A methionine sits between a proline and a glutamate in a surface loop of a ferredoxin from Bacillota, the target for the nanobody considered here. All structures and binding outcomes that follow come from computation, and none has been measured.

The target sequence is: MGKVLLVNHLRCVGCGTCEVVCSLVHEGICSPVLSRIRIVRHEKKGYHIPITCASCEKAPCIEACPMEAIQKDKETGGVILHQDQCIGCKQCIQSCPFGHINFNFEKGTAFKCDLCQGDPQCVKFCWTQAISFTSLDAAIDAKRQTFADRIMKELKQET

The starting nanobody is: QVQLVESGGGLVQAGGSLRLSCAASGYTSSIRNMGWFRQAPGKEREGVAAMLLREGIPLYADSVKGRFTISRDKGKNTVYLQMDSLKPEDTATYYCAAPTRPSPYYPKPHWGQGTQVTVSS

This is the structural model for those sequences.
């Protein structure tokens, strides 16, 4: 069973290092708009939420692609989009329930996270450890612990 | 084994029209969709159009919407690409593709040999 990206948004400070490194590795330039991982920012409320691929078991983007440009990687379990097979129809973008898949208007193709073929650079460079790469079982346990910690923090803040 | 044969390429002046065809032969029972890609010298291959053969639904790249029309012969594995209002930027080798997916891990694309389209100014 492969590893997945796990996001703990409570640790994210919105620095954008993950976006810079992701775009550099995939596109050769430091451009957050070409990053596969994207931070949704609410500056006034202080929320910073990294959005990335959920590595879906029954991936809607695979089923939506008319040219079979999207496939599962047997080694990593990641969902890979091959841009050289993409016609730019945007069906995968509309099908992703997490809004992860984006479009490169210069190239006319979609792009998405590929787990860096099992070596995700966004994890390596996230100094707050808001992004991790772990087994599904460990990811589930970590989410439960994060929720419990938040509840305990809220109880301590009662007037 | 699936074989794809493109035809209809040639030289045309800007603003002109060409019609490409692609016929699939051999073991075609697994073909559900067919599409067109193109590659200009020194550039990466890019998608142009696709046809969902059973549904008859055309899909287009943004760069060709409104100028190109993909169509099919119903009941056959043959698609056509009508190219109108051609520009010099459309100059490329045009390839037919028929993707198949024997498993979610191993899609098997089938490619034609290509047909040259040259648009002169």
């Amino acid at each position: 069973m492969g590893k997945v990206l796990l996001v703990n948004h409570l640790r994210c400070v919105g620095c954008g290092t993950c976006e810079v490194v992701c775009s550099l590795v995939h596109e050769g330039i430091c451009s957050p708009v070409l990053s596969r991982i994207r931070i949704v920012r609410h500056e006034k409320k202080g929320y910073h939420i990294p959005i990335t691929c959920a590595s879906c078991e029954k991936a809607p983007c695979i089923e939506a692609c008319p040219m079979e440009a999207i496939q599962k990687d047997k080694e990593t379990g990641g969902v890979i989009l091959h841009q050289d097979q993409c016609i730019g129809c945007k069906q995968c973008i509309q099908s992703c329930p997490f809004g992860h898949i984006n479009f490169n208007f210069e190239k006319g193709t979609a792009f998405k996270c590929d787990l860096c073929q099992g070596d995700p650079q966004c994890v390596k460079f996230c100094w707050t450890q808001a992004i991790s790469f772990t087994s599904l079982d460990a990811a589930i346990d970590a989410k439960r612990q994060t929720f419990a910690d938040r509840i305990m923090k809220e109880l301590k803040q009662e007037t | 084994q699936v074989q794809l044969v493109e035809s209809g390429g040639g030289l045309v002046q800007a603003g002109g029209s060409l019609r490409l065809s692609c016929a699939a032969s051999g073991y075609t029972s697994s073909i559900r969709n067919m599409g067109w890609f193109r590659q200009a010298p020194g550039k990466e291959r890019e998608g142009v159009a696709a046809m969902l053969l059973r549904e008859g639904i055309p899909l287009y790249a943004d760069s060709v919407k409104g100028r190109f029309t993909i169509s099919r012969d119903k009941g056959k594995n043959t698609v056509y690409l009508q190219m109108d209002s051609l520009k010099p930027e459309d100059t490329a080798t045009y390839y037919c593709a028929a993707p198949t997916r024997p498993s979610p891990y191993y899609p098997k694309p089938h490619w034609g040999q290509g047909t040259q389209v040259t648009v002169s100014s």

Residues are numbered sequentially along each chain, not by an antibody scheme, and the methionine is target Met67. Each round makes substitutions in the reference, meaning the best nanobody so far.

The first round puts asparagine in place of Ala97, a CDR3 residue that only grazes target Met67. The variant is predicted to bind much more weakly and is set aside. No reliable binding arrangement emerges, perhaps because a larger, polar side chain fits poorly beside the methionine.

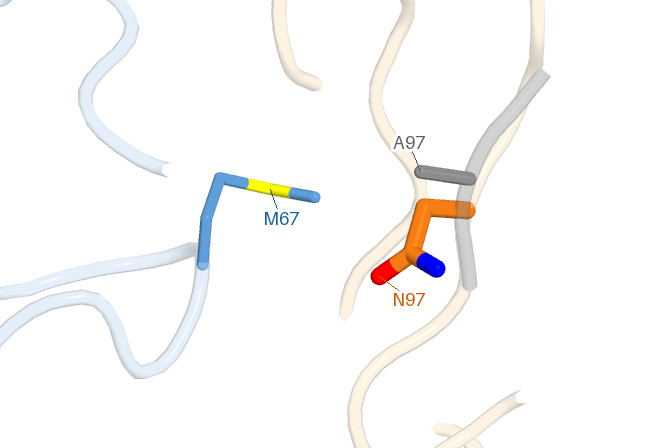
Asparagine (orange) in place of Ala97 (gray), with target Met67 (blue). Each close-up shows one of several predicted models, with close polar atoms joined by dashes; the text counts only contacts that most of the models share.

Next come threonine in place of Ile57 and phenylalanine in place of Pro99. In CDR2, Ile57 has no lasting target contact, while Pro99 in CDR3 rests against target Met67 and Glu68. The pair is expected to reduce affinity sharply. The complex becomes uncertain, and the two effects cannot be separated.

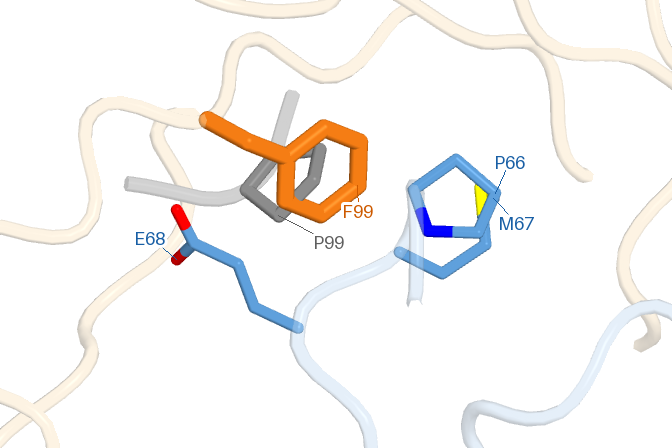
Phenylalanine in place of Pro99, with target Pro66, Met67 and Glu68.

The third round combines glutamate in place of Pro99 with isoleucine in place of Thr100, which, unlike the proline, has no consistent target partner. Much weaker binding is predicted, with no dependable placement of the nanobody. Repulsion from target Glu68 may contribute, although either substitution could be responsible.

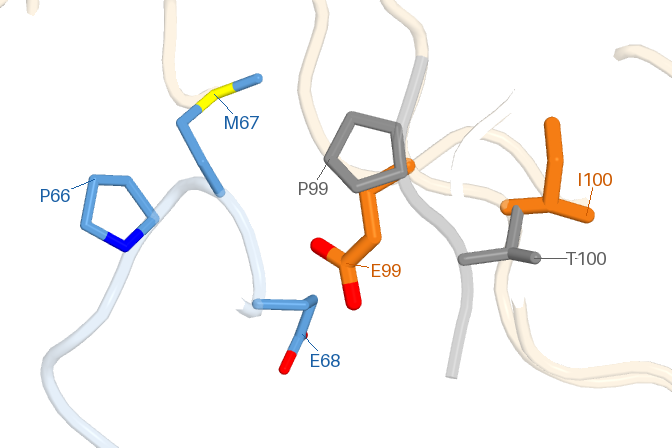
Glutamate in place of Pro99 and isoleucine in place of Thr100, overlaid on the reference pose with target Pro66, Met67 and Glu68.

Leucine in place of Pro99 then changes that contact with target Met67 and Glu68 by itself. This is predicted to weaken binding greatly. The new contacts are unresolved, but hydrophobic character alone seems unable to replace proline's compact ring.

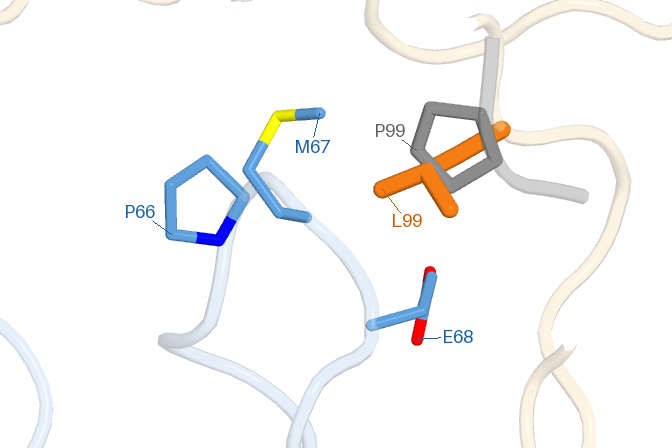
Leucine in place of Pro99, overlaid on the reference pose with target Pro66, Met67 and Glu68.

In CDR1, the fifth round tries asparagine in place of Gly35, which lightly brushes target Met67. Expected affinity falls steeply, and no convincing complex forms. Glycine has no side chain, so it may leave room that the methionine needs.

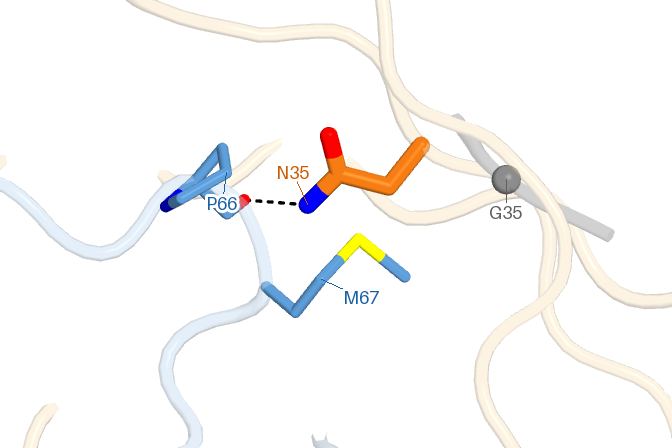
Asparagine in place of Gly35, with target Pro66 and Met67.

One position earlier, phenylalanine in place of Met34 alters another marginal contact with target Met67. This variant is predicted to bind more weakly. The ring still scarcely reaches the methionine, while binder Arg101 loses its salt bridge to target Glu68 and binder Tyr105 leaves target Lys72. The extra bulk may shift the loops indirectly.

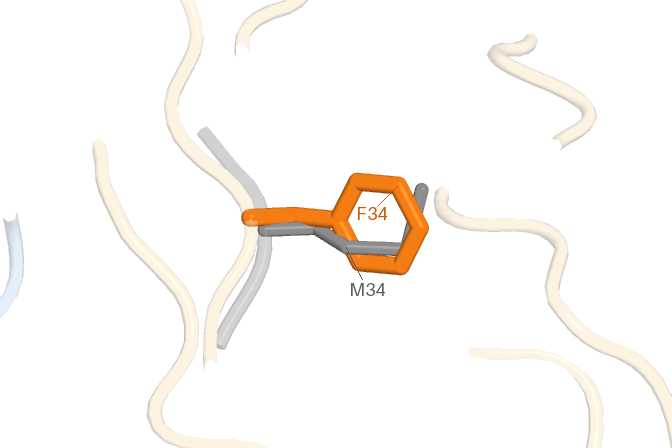
Phenylalanine in place of Met34, with no target residue near enough to draw.

The seventh round introduces leucine in place of both Ala50 and Pro99. Ala50, in CDR2, lies against target Met67, as does the proline. Together they are expected to reduce affinity greatly, and the binding geometry is unclear. Leucine at 99 already does this alone, so little can be learned about position 50.

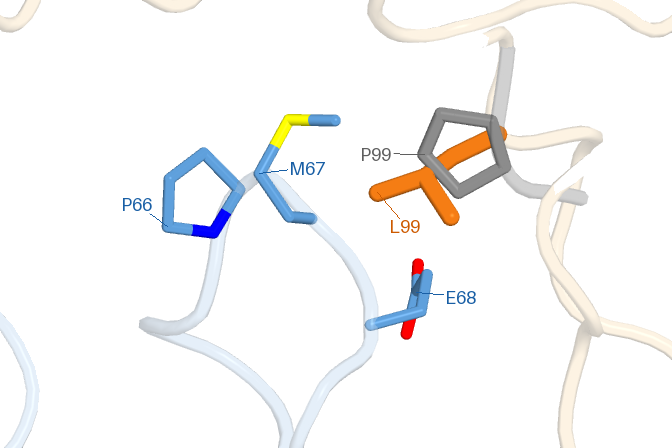
Leucine in place of Pro99 in the double variant, overlaid on the reference pose with target Pro66, Met67 and Glu68.

Glycine in place of Pro99 removes the ring that meets target Met67 and Glu68. The nanobody is predicted to bind far more weakly and finds no settled position. Since both smaller and larger replacements fare badly, proline probably supplies a particular shape together with backbone rigidity. The starting design remains the reference.

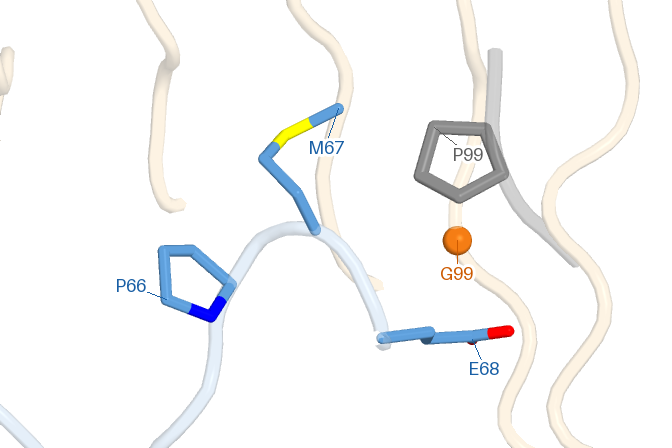
Glycine in place of Pro99, with target Pro66, Met67 and Glu68.

Farther along CDR3, the ninth round puts leucine in place of Pro109, which just reaches target Gln85. The substitution is predicted to strengthen binding greatly, and this variant becomes the reference. Leucine now nestles against Gln85, binder Ala50 gains contact with target Pro66, and binder Tyr106 forms a hydrogen bond to target Lys74. The longer side chain probably fills spare space, and releasing proline's constraint may help the loop settle.

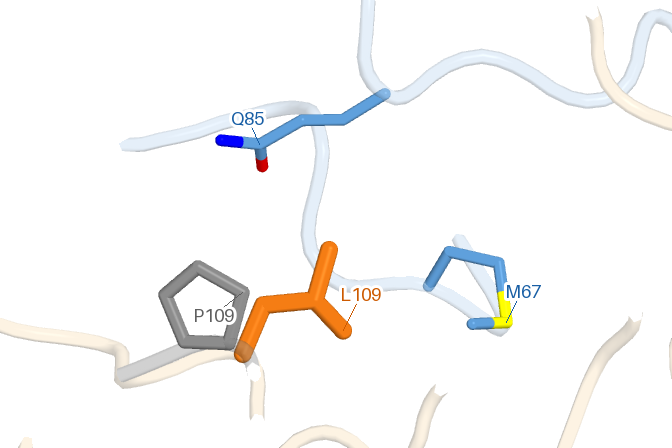
Leucine in place of Pro109, with target Met67 and Gln85.

With Leu109 retained, the next round tests alanine in place of Arg101 and phenylalanine in place of Tyr105, both in CDR3. The arginine forms a salt bridge with target Glu68, and the tyrosine lies along target Lys72, Asp73 and Lys74. The pair is predicted to weaken binding. Ala101 makes no lasting contact, Phe105 keeps only Lys74, and binder Tyr106 loses that lysine, although Leu109 gains target Met67. Lost polar interactions are a plausible cause, but neither substitution is isolated.

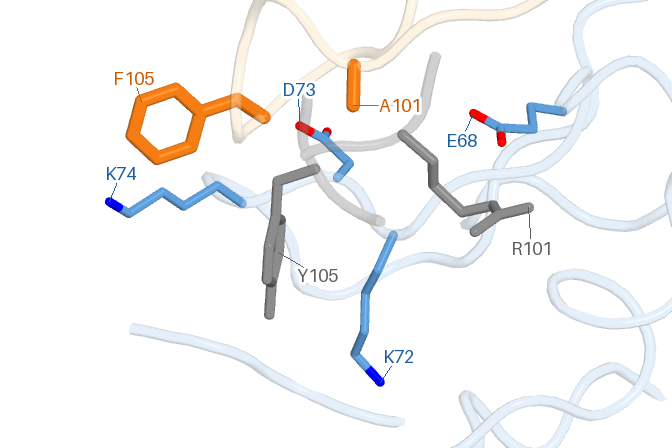
Alanine in place of Arg101 and phenylalanine in place of Tyr105, with target Glu68, Lys72, Asp73 and Lys74.

Tyrosine in place of Arg101 offers target Glu68 an alternative to its salt bridge partner. Predicted affinity is about unchanged, and the reference keeps arginine. The tyrosine lies against Glu68 and hydrogen-bonds to it, while target Lys74 loses its contact with binder Tyr105 and its hydrogen bond to Tyr106. A neutral donor can apparently stand in for the positive charge.

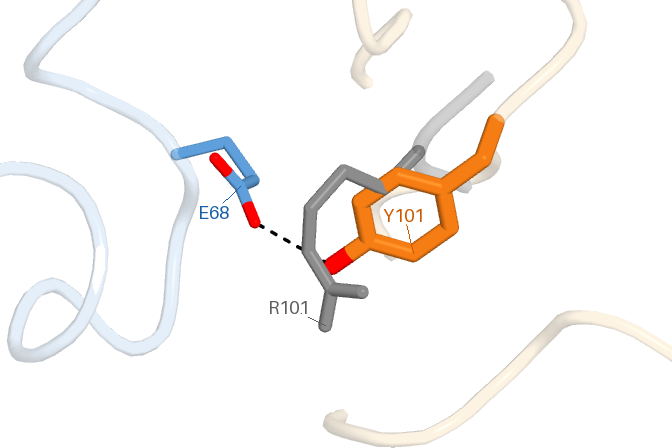
Tyrosine in place of Arg101, with target Glu68.

The twelfth round brings tyrosine in place of Ala97, at the fringe of target Met67, and tryptophan in place of Pro99, which contacts target Met67 and Glu68. A large loss of affinity is expected. No trustworthy complex results, and two bulky rings may simply overcrowd the methionine.

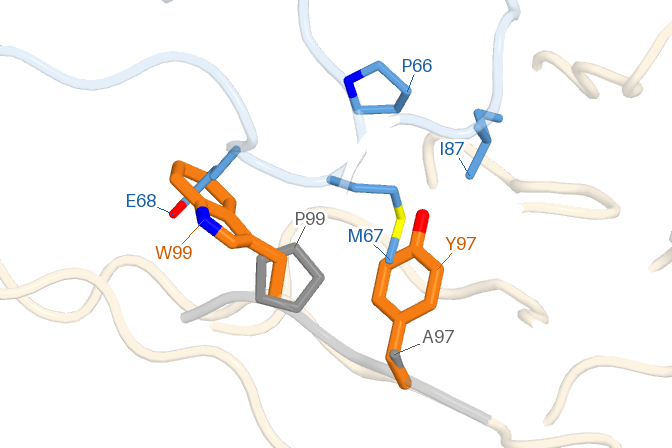
Tyrosine in place of Ala97 and tryptophan in place of Pro99, overlaid on the reference pose with target Pro66, Met67, Glu68 and Ile87.

Methionine in place of Ala50 is then paired with phenylalanine in place of Tyr105. In the reference, the alanine touches target Pro66 and the tyrosine spans target Lys72 to Lys74. The variant is predicted to bind much more weakly, and its contacts cannot be assigned. Crowding at position 50 is plausible, though the missing tyrosine hydroxyl may also matter.

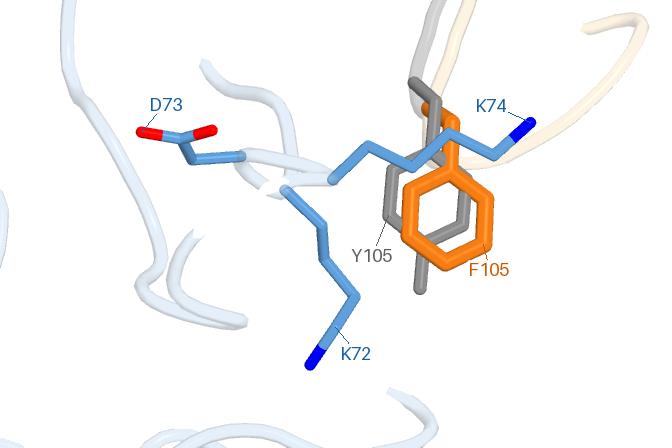
Phenylalanine in place of Tyr105, with target Lys72, Asp73 and Lys74.

The fourteenth round puts leucine in place of Asn33, a CDR1 residue that touches target Pro66 and hydrogen-bonds to its backbone. This is expected to reduce affinity severely, and the nanobody's position becomes doubtful. Leucine is similar in size, but its side chain cannot donate a hydrogen bond, suggesting that the bond is an anchor.

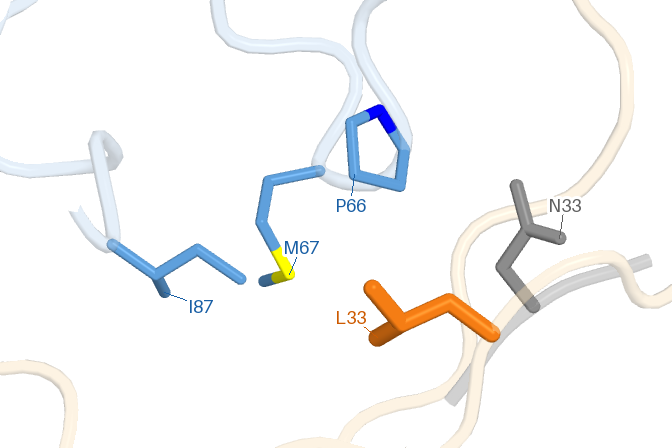
Leucine in place of Asn33, with target Pro66, Met67 and Ile87.

Back in CDR3, arginine in place of Tyr106 accompanies tyrosine in place of Pro107. The old tyrosine touches and hydrogen-bonds to target Lys74, and the proline rests on target Glu68 and Gln71. This variant is predicted to bind more tightly and becomes the reference. Arg106 has no persistent partner, whereas Tyr107 preserves the proline's contacts and adds a hydrogen bond to the backbone of target Lys72. That bond may outweigh the lost lysine contact, but the credit belongs to the pair.

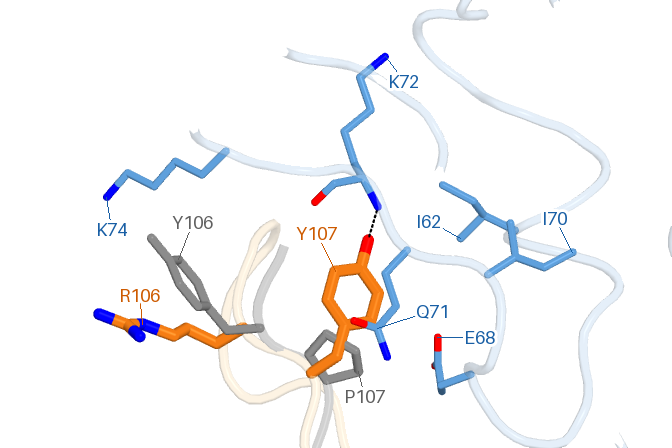
Arginine in place of Tyr106 and tyrosine in place of Pro107, with target Ile62, Glu68, Ile70, Gln71, Lys72 and Lys74.

Histidine in place of Asn33 changes the residue bonded to the backbone of target Pro66 in this new reference. It is predicted to weaken binding greatly and is not kept. Histidine still touches Pro66, but the hydrogen bond disappears, as does binder Ala50's contact with target Met67. Taken with the leucine result, this suggests that the site needs the reach and geometry of asparagine's amide.

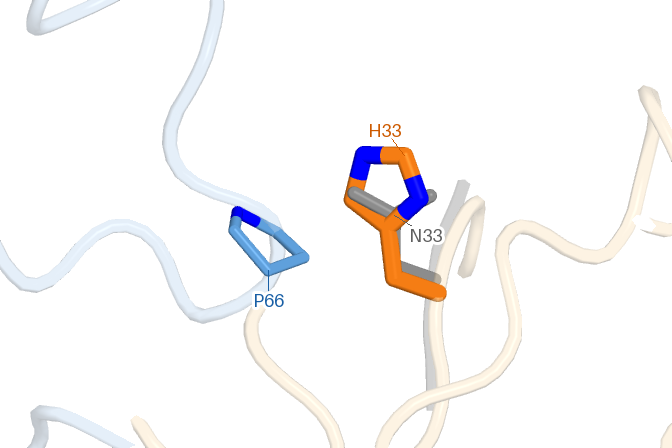
Histidine in place of Asn33, with target Pro66.

The best design overall carries Leu109, Arg106 and Tyr107. Its interface is modelled with confidence, and it is predicted to bind far more tightly than the starting nanobody.

Its sequence is: QVQLVESGGGLVQAGGSLRLSCAASGYTSSIRNMGWFRQAPGKEREGVAAMLLREGIPLYADSVKGRFTISRDKGKNTVYLQMDSLKPEDTATYYCAAPTRPSPYRYKLHWGQGTQVTVSS

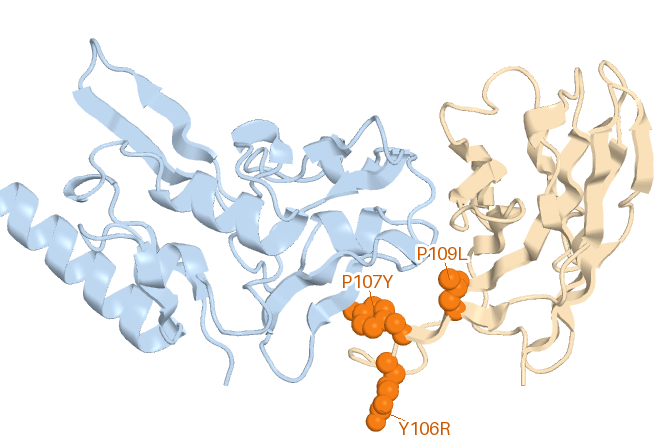
The final complex, with the target pale blue, the nanobody pale orange and the substituted side chains as orange spheres.

For this target, the predictions favor a close, largely nonpolar fit around its Pro66 and Met67, supplied by binder Phe37, Ala50, Leu52, Leu59 and the rigid Pro99, with Asn33 bonding to the target backbone. Complementary charges surround this core: binder Arg32 and Arg101 pair with target Glu68, and binder Asp62 with target Lys90. Tyrosine serves about as well at position 101.

In CDR3, the predictions also favor leucine at 109 against target Gln85, tyrosine at 105 along target Lys72 and Lys74, and tyrosine at 107, tested only alongside Arg106, reaching the backbone of target Lys72. They argue against replacing binder Pro99 or Asn33, enlarging Met34, Gly35 or Ala97, and stripping the polar groups from positions 101 and 105 together. Added bulk at Ala50 also looks unfavorable, though it is never tested alone.